Biochemist: The target is an alcohol dehydrogenase-like N-terminal domain-containing protein from sordariomyceta, and the binder is a 94-residue minibinder.

Target: MSTQRNHDGLVLVGARVPYEVRKFPTVSPTGDEIRVNVKWTASTPLDLHQADGGLLVEYPMRTGSTGAGIVVEVGPDVKHFKIGDRVFGFAHQKPEWKTHQEYATAPEWVFGKVR

Starting binder: GADVVEAFGDYSDDFDGGDDFYVISFMFIDDDGDVSFLNLFVARADDDTYDVFVSYLNANTGDVRSFALPEEVTRDELRSLRDDPFELYLIFTQ

This is the structural model for those sequences.
């Protein structure tokens, strides 16, 4: 299964405008990264301020700073998670980490384990 | 010091078990006008206890720090964190 996959994600293209749905590559984790099938996200004060144009925005941008889901792939240096683990986390720094998309890929330190 | 200016909680209805996961998020503004965000990611561990993962973002510097609370918390302890998150905020800002 080495076919490049894409998934849906939300994009803000400007302040106070509707979100757009776009396709993004489903990134394979390397190093200490895990890939999470995102099942839930929260609307946080940060998310609301980004939609309103207040702070921490660089349009166009992928969105979603918080989320929870199931680990579906792990990179070779991952130490704390395995496929099938339920996780939650804060995904701020890079577009592929964001949680308003079907799959988020980020270093394992971004996440905590759900029991 | 700093004050909480916005706070809310949310729940996952789509994650196995329904109400087993939620987030409590706080926005702080300090005396210098710097903005930061503190998030408590909460997952039920047992009938009366919860695991908590804490994240902090300084919106002015972009600094992100996080850690899991070392022990499960009771519902009363979780409510105390929700009602007064200032001690956690100080961990990240001291």
């Amino acid at each position: 299964m080495s076919t490049q996959r894409n998934h849906d994600g939300l994009v803000l293209v400007g302040a106070r405008v509707p979100y757009e749905v776009r396709k993004f590559p489903t990134v394979s984790p390397t190093g200490d990264e895990i890939r999470v099938n995102v099942k839930w996200t929260a609307s946080t004060p940060l998310d609301l301020h980004q939609a309103d144009g207040g702070l921490l925005v660089e349009y166009p941008m992928r969105t979603g700073s918080t989320g929870a889901g199931i680990v579906v792939e792990v990179g070779p240096d991952v130490k704390h998670f395995k496929i099938g683990d339920r996780v939650f986390g804060f995904a701020h720094q890079k577009p592929e980490w964001k949680t308003h998309q079907e799959y988020a890929t980020a270093p394992e330190w971004v996440f905590g384990k759900v029991r | 010091g700093a004050d909480v200016v916005e706070a809310f909680g949310d729940y996952s209805d789509d994650f196995d078990g329904g109400d087993d996961f939620y987030v409590i998020s706080f926005m702080f503004i300090d005396d210098d006008g710097d903005v930061s965000f503190l998030n408590l990611f909460v997952a039920r561990a047992d009938d009366d206890t919860y695991d908590v993962f804490v994240s902090y973002l300084n919106a002015n510097t972009g600094d992100v720090r996080s850690f899991a609370l070392p022990e499960e918390v009771t519902r009363d302890e979780l409510r105390s964190l929700r009602d007064d998150p200032f001690e956690l905020y100080l961990i990240f800002t001291q």

How does this design sit?

Structural biologist: Every structure and outcome here comes from computation, with nothing measured in an assay. The binder lays a sheet of strands across the target. Its F21, F41 and F53 gather around target F88, while its F41, S55, L57 and V64 cover target F90. Binder F37 meets target P45, L46 and L55, and binder E6 hydrogen-bonds to target H49. Each step mutates the incumbent, the best binder so far.

Biochemist: What would you expect from D63→K?

Structural biologist: Expect roughly unchanged binding. Neither side chain at this position in the binder's fifth strand keeps steady contact with the target, which probably explains why reversing the charge matters so little. The starting design remains the incumbent.

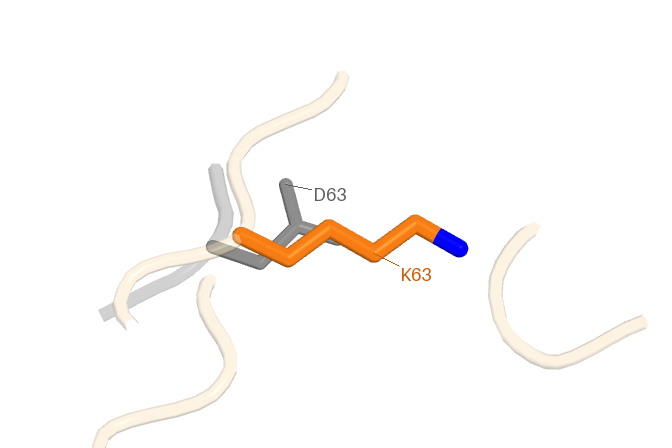
D63→K, with no target residue near enough to draw; close-ups show old side chains in gray, new ones in orange and target residues in blue. In every panel, a dashed line is a polar contact in that particular model; the discussion ignores those that don't recur across predictions.

Biochemist: Would F15→R strengthen the grip?

Structural biologist: No, predicted binding stays about where it was, so F15 remains. This loop phenylalanine rests against target G69 and R86. Arginine gives up that packing and brings a like charge near R86. That sounds unfavorable, and the contacts don't explain why it is tolerated.

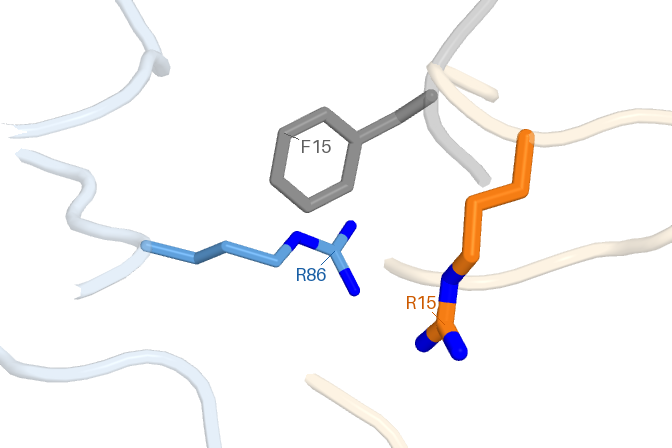
F15→R near target R86, with the old binder laid onto the new pose.

Biochemist: How does D10→E alter the interaction?

Structural biologist: It is predicted to enhance it. Aspartate in the binder's first strand only grazes target W40, whereas glutamate lies against both W40 and A42. The charge is the same, so the extra methylene's reach is the likely benefit. E10 joins the incumbent.

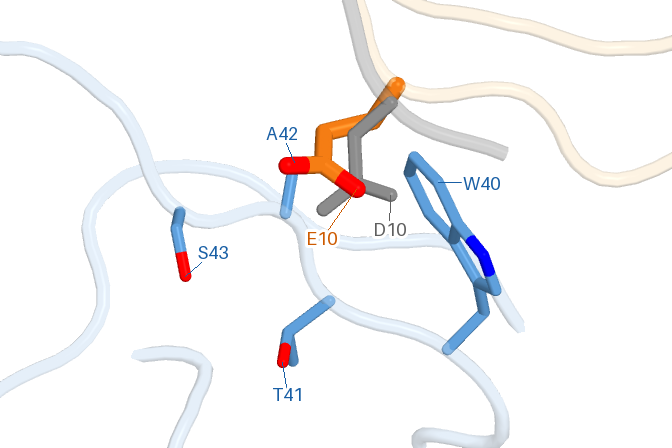
D10→E beside target W40, T41, A42 and S43.

Biochemist: What should we expect from F41→L + L57→I?

Structural biologist: Expect weaker binding, so neither is kept. In the third strand, leucine retains phenylalanine's contacts with target T66, F88 and G89 but loses F90. In the fourth, isoleucine keeps target F90 and H92 and adds L56. The missing aromatic contact is a plausible cause, but this pair can't isolate it.

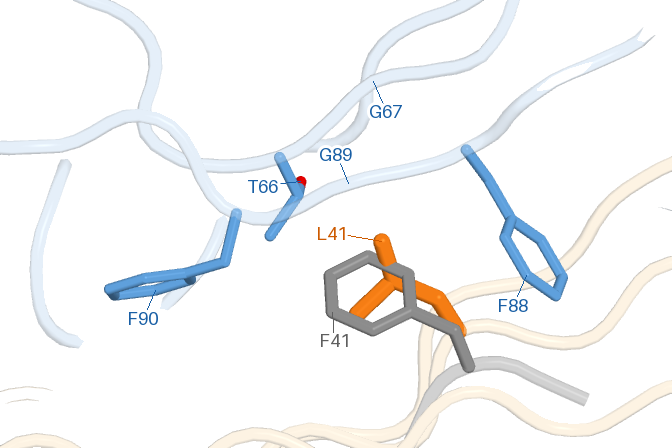
F41→L among target T66, G67, F88, G89 and F90.

Biochemist: Would S66→N tighten the hold?

Structural biologist: No, the prediction is a weaker grip, and S66 stays. This fifth-strand serine hydrogen-bonds to the backbone of target W109. Asparagine keeps that bond and adds packing on W109, but binder V64 loses target F90. Perhaps the larger side chain disturbs the neighboring fit.

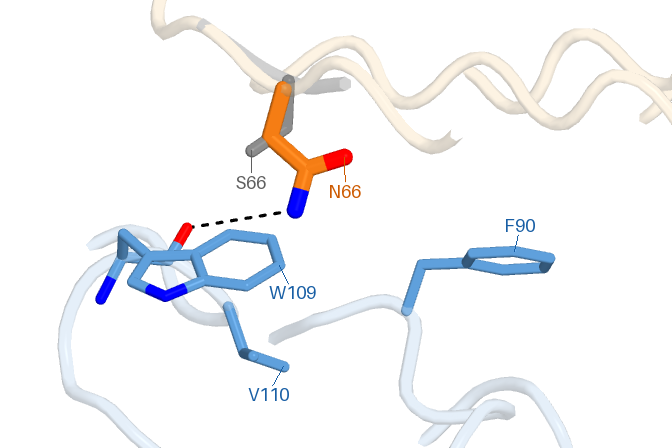
S66→N beside target F90, W109 and V110.

Biochemist: What does D51→W + S66→N do to the interaction?

Structural biologist: The modelled interaction is diminished, and both are dropped. Tryptophan in the fourth strand replaces a salt bridge to target R115 with packing. N66 hydrogen-bonds to the backbones of target W109 and V110, where serine reached only W109. Since S66→N alone already lowers predicted binding, we can't blame the lost bridge.

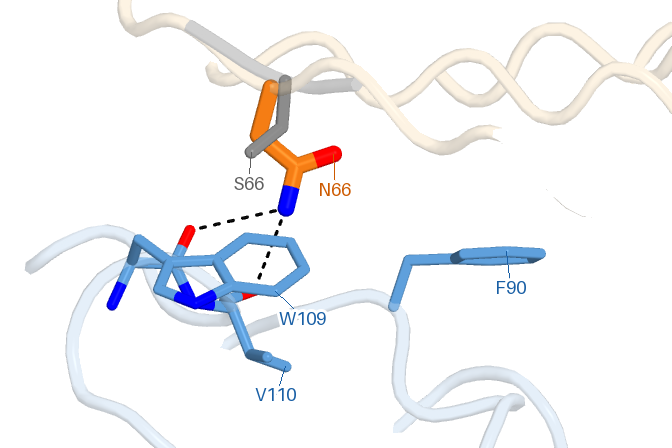
S66→N in the double mutant, with target F90, W109 and V110.

Biochemist: What would you expect from G62→N?

Structural biologist: Expect stronger binding. Glycine in the fifth strand hardly reaches target H92 and Q93. Asparagine hydrogen-bonds to H92 and uses its backbone to bond with Q93, while binder V64 also settles against Q93. A small polar side chain seems to suit this polar loop. N62 is carried forward.

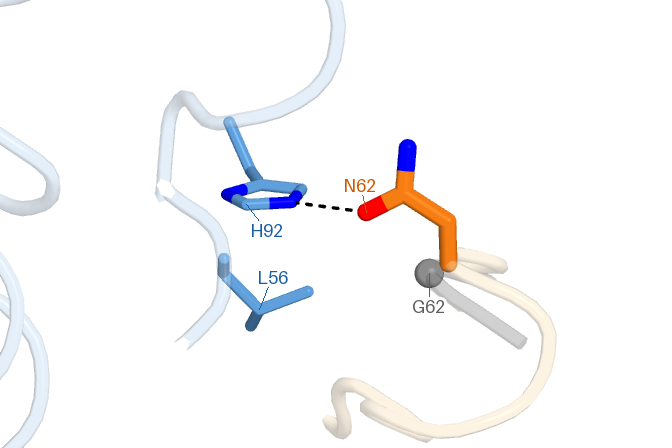
G62→N near target L56 and H92.

Biochemist: Would L57→V improve the grip?

Structural biologist: No, the predicted grip is far weaker, so L57 stays. Leucine spans target L56, F90 and H92, and the shorter valine misses L56. Binder V64 also loses target H92, and binder N39 loses target F90. I infer that valine underfills this patch and loosens the surrounding packing.

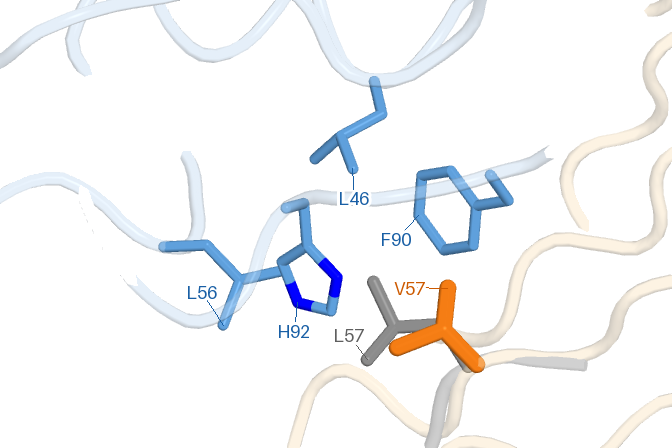
L57→V among target L46, L56, F90 and H92.

Biochemist: How does S55→L affect the interaction?

Structural biologist: It is greatly diminished in the prediction, and S55 stays. Both residues touch target F90 from the fourth strand. With leucine, though, binder V64 loses target F90 and H92, and binder D51 loses its salt bridge to target R115. Extra bulk may prop the surfaces apart, even beside a hydrophobic partner.

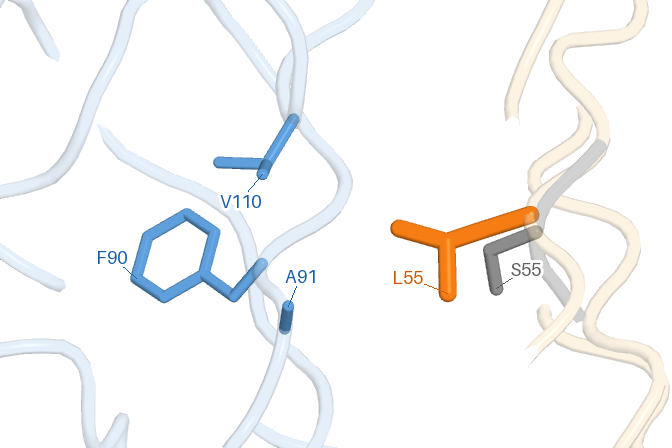
S55→L beside target F90, A91 and V110.

Biochemist: What should E10→S + A45→L do?

Structural biologist: Expect weaker binding, and neither is retained. Serine only brushes target W40 and A42, where glutamate packed. Leucine in the third strand touches target R115, as alanine did, but binder E72 loses its salt bridge to that arginine. Either mutation could be responsible.

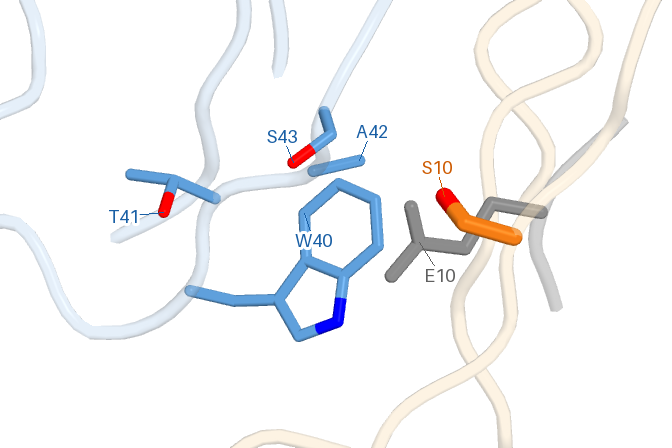
E10→S beside target W40, T41, A42 and S43.

Biochemist: Would E72→P + L90→D strengthen the hold?

Structural biologist: Yes, predicted binding is stronger, and both enter the incumbent. Proline in a binder loop gives up the salt bridge to target R115 and makes no lasting contact. Position 90, in the binder's second helix, has no steady target contact before or after. The contacts don't explain the gain, and neither mutation can be credited individually.

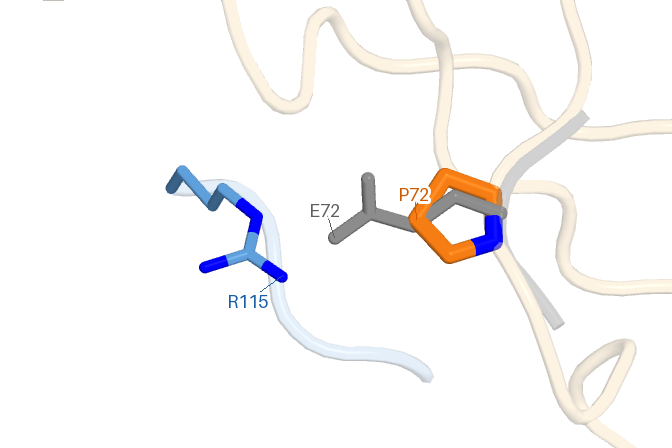
E72→P near target R115.

Biochemist: How does F41→L alone change the interaction?

Structural biologist: The computed interaction is diminished, so F41 stays. Leucine keeps target F88 and G89 but loses T66 and F90. Both designs containing L41 lose its F90 contact, suggesting that the broad phenyl ring spans this surface better.

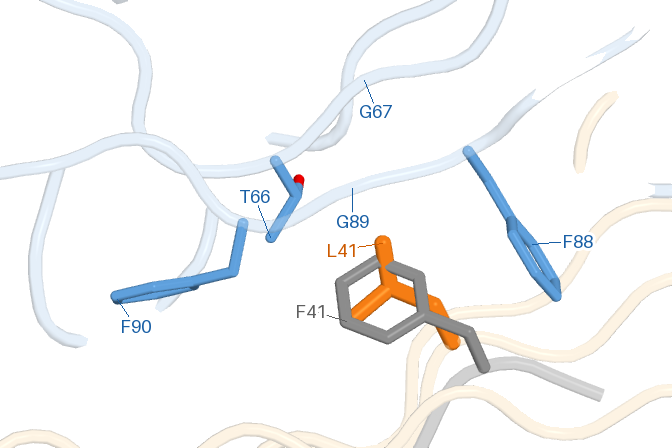
F41→L alone, among target T66, G67, F88, G89 and F90.

Biochemist: What would you expect from D14→V?

Structural biologist: Expect stronger binding. This loop aspartate has no stable target contact, while valine nestles against target K39 and W40. Its nonpolar surface probably suits the lysine's aliphatic stem and the indole ring. Nearby, binder D16 gains a backbone hydrogen bond to target R86. V14 joins the incumbent.

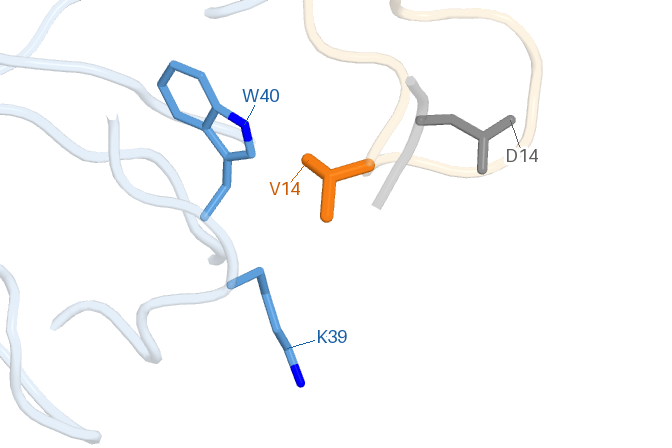
D14→V beside target K39 and W40.

Biochemist: Would A45→L by itself strengthen the grip?

Structural biologist: No, it is predicted to weaken it sharply, so A45 stays. Alanine now has no steady target contact, and leucine reaches target R115. However, binder S12 loses its hydrogen bond to target W40, and binder D16 its bond to target R86. The added bulk may shift the binder at the expense of contacts elsewhere.

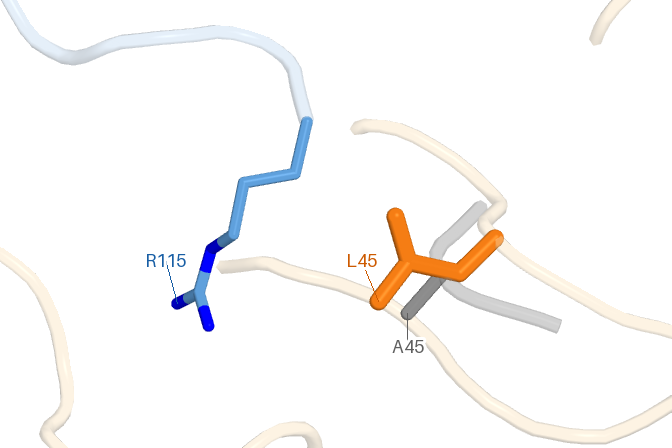
A45→L near target R115, with the old binder laid onto the new pose.

Biochemist: What does E6→D + N62→F do to the interaction?

Structural biologist: It is greatly diminished in the model, and both are discarded. The shorter aspartate in the first strand still touches target P45 but loses the hydrogen bond to H49. Phenylalanine keeps the backbone bond to target Q93 and packs on L56, but forfeits the bond to H92. Losing these histidine bonds may explain the drop, though we can't divide the cost between them.

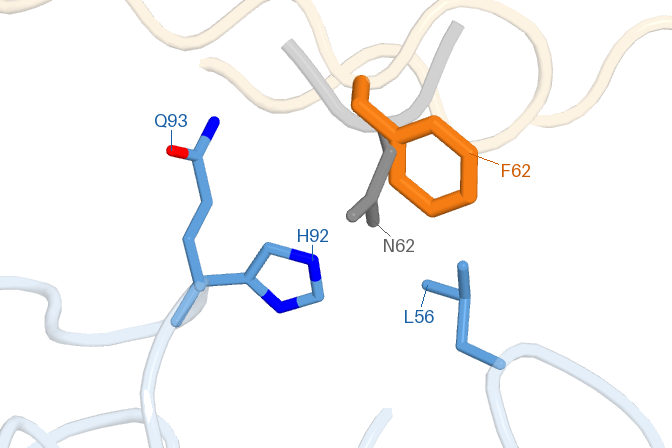
N62→F beside target L56, H92 and Q93.

Biochemist: What should we expect from N39→D?

Structural biologist: Expect about the same binding, so N39 stays. In the third strand, aspartate preserves the packing on target F90 and adds a hydrogen bond to T66. The cost of partly burying a charge may offset that bond.

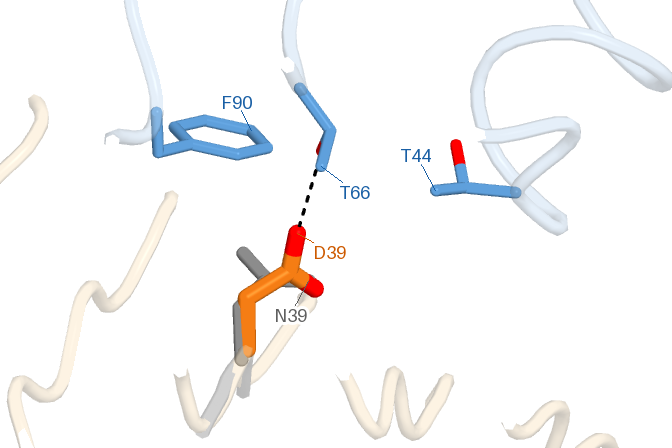
N39→D beside target T44, T66 and F90.

Biochemist: Would A68→Y strengthen the grip?

Structural biologist: No, predicted binding is roughly level, and the incumbent stands. Alanine in the fifth strand has no steady target contact. Tyrosine reaches target G112 and hydrogen-bonds to the backbone of K113, while binder L57 loses target L56. The new contacts bring no clear net benefit.

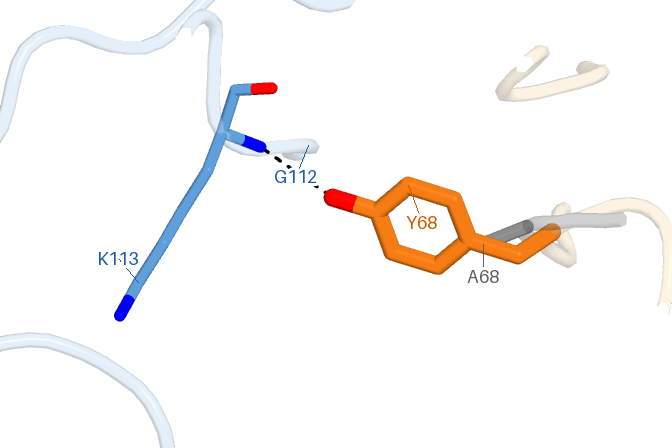
A68→Y beside target G112 and K113.

Biochemist: Which design comes out best overall?

Structural biologist: The one carrying D10→E + D14→V + G62→N + E72→P + L90→D. It is predicted to bind far better than the start, with a confidently modelled interface.

Final binder: GADVVEAFGEYSDVFDGGDDFYVISFMFIDDDGDVSFLNLFVARADDDTYDVFVSYLNANTNDVRSFALPEPVTRDELRSLRDDPFELYDIFTQ

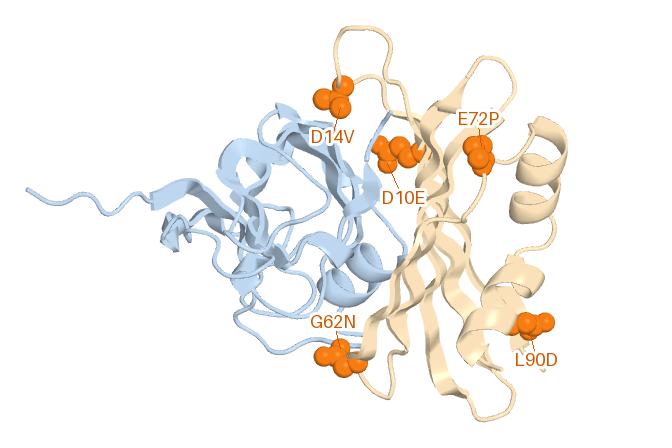
The final complex, with the target in pale blue, the binder in pale orange and side chains that differ from the start as orange spheres.

Biochemist: What does this target want from a binder?

Structural biologist: The predictions favor a closely fitted hydrophobic center over target F88 and F90, with an aromatic ring at binder position 41, leucine's reach at 57 and a small residue at 55. Binder F21, F37, F53 and V64 contribute packing too, although no step mutates them.

Around target W40, they favor glutamate's length at binder position 10 and a compact nonpolar residue at 14. At target H92 and Q93, they favor a small hydrogen-bonding residue such as asparagine at binder position 62. Binder E6 supplies a bond to target H49, and P72 and D90 are supported only as a pair.

The predictions argue against shrinking binder positions 41 and 57, or enlarging 45, 55 and 66 as tried here. An added contact is no guarantee of better predicted binding, especially when existing contacts are lost along with it.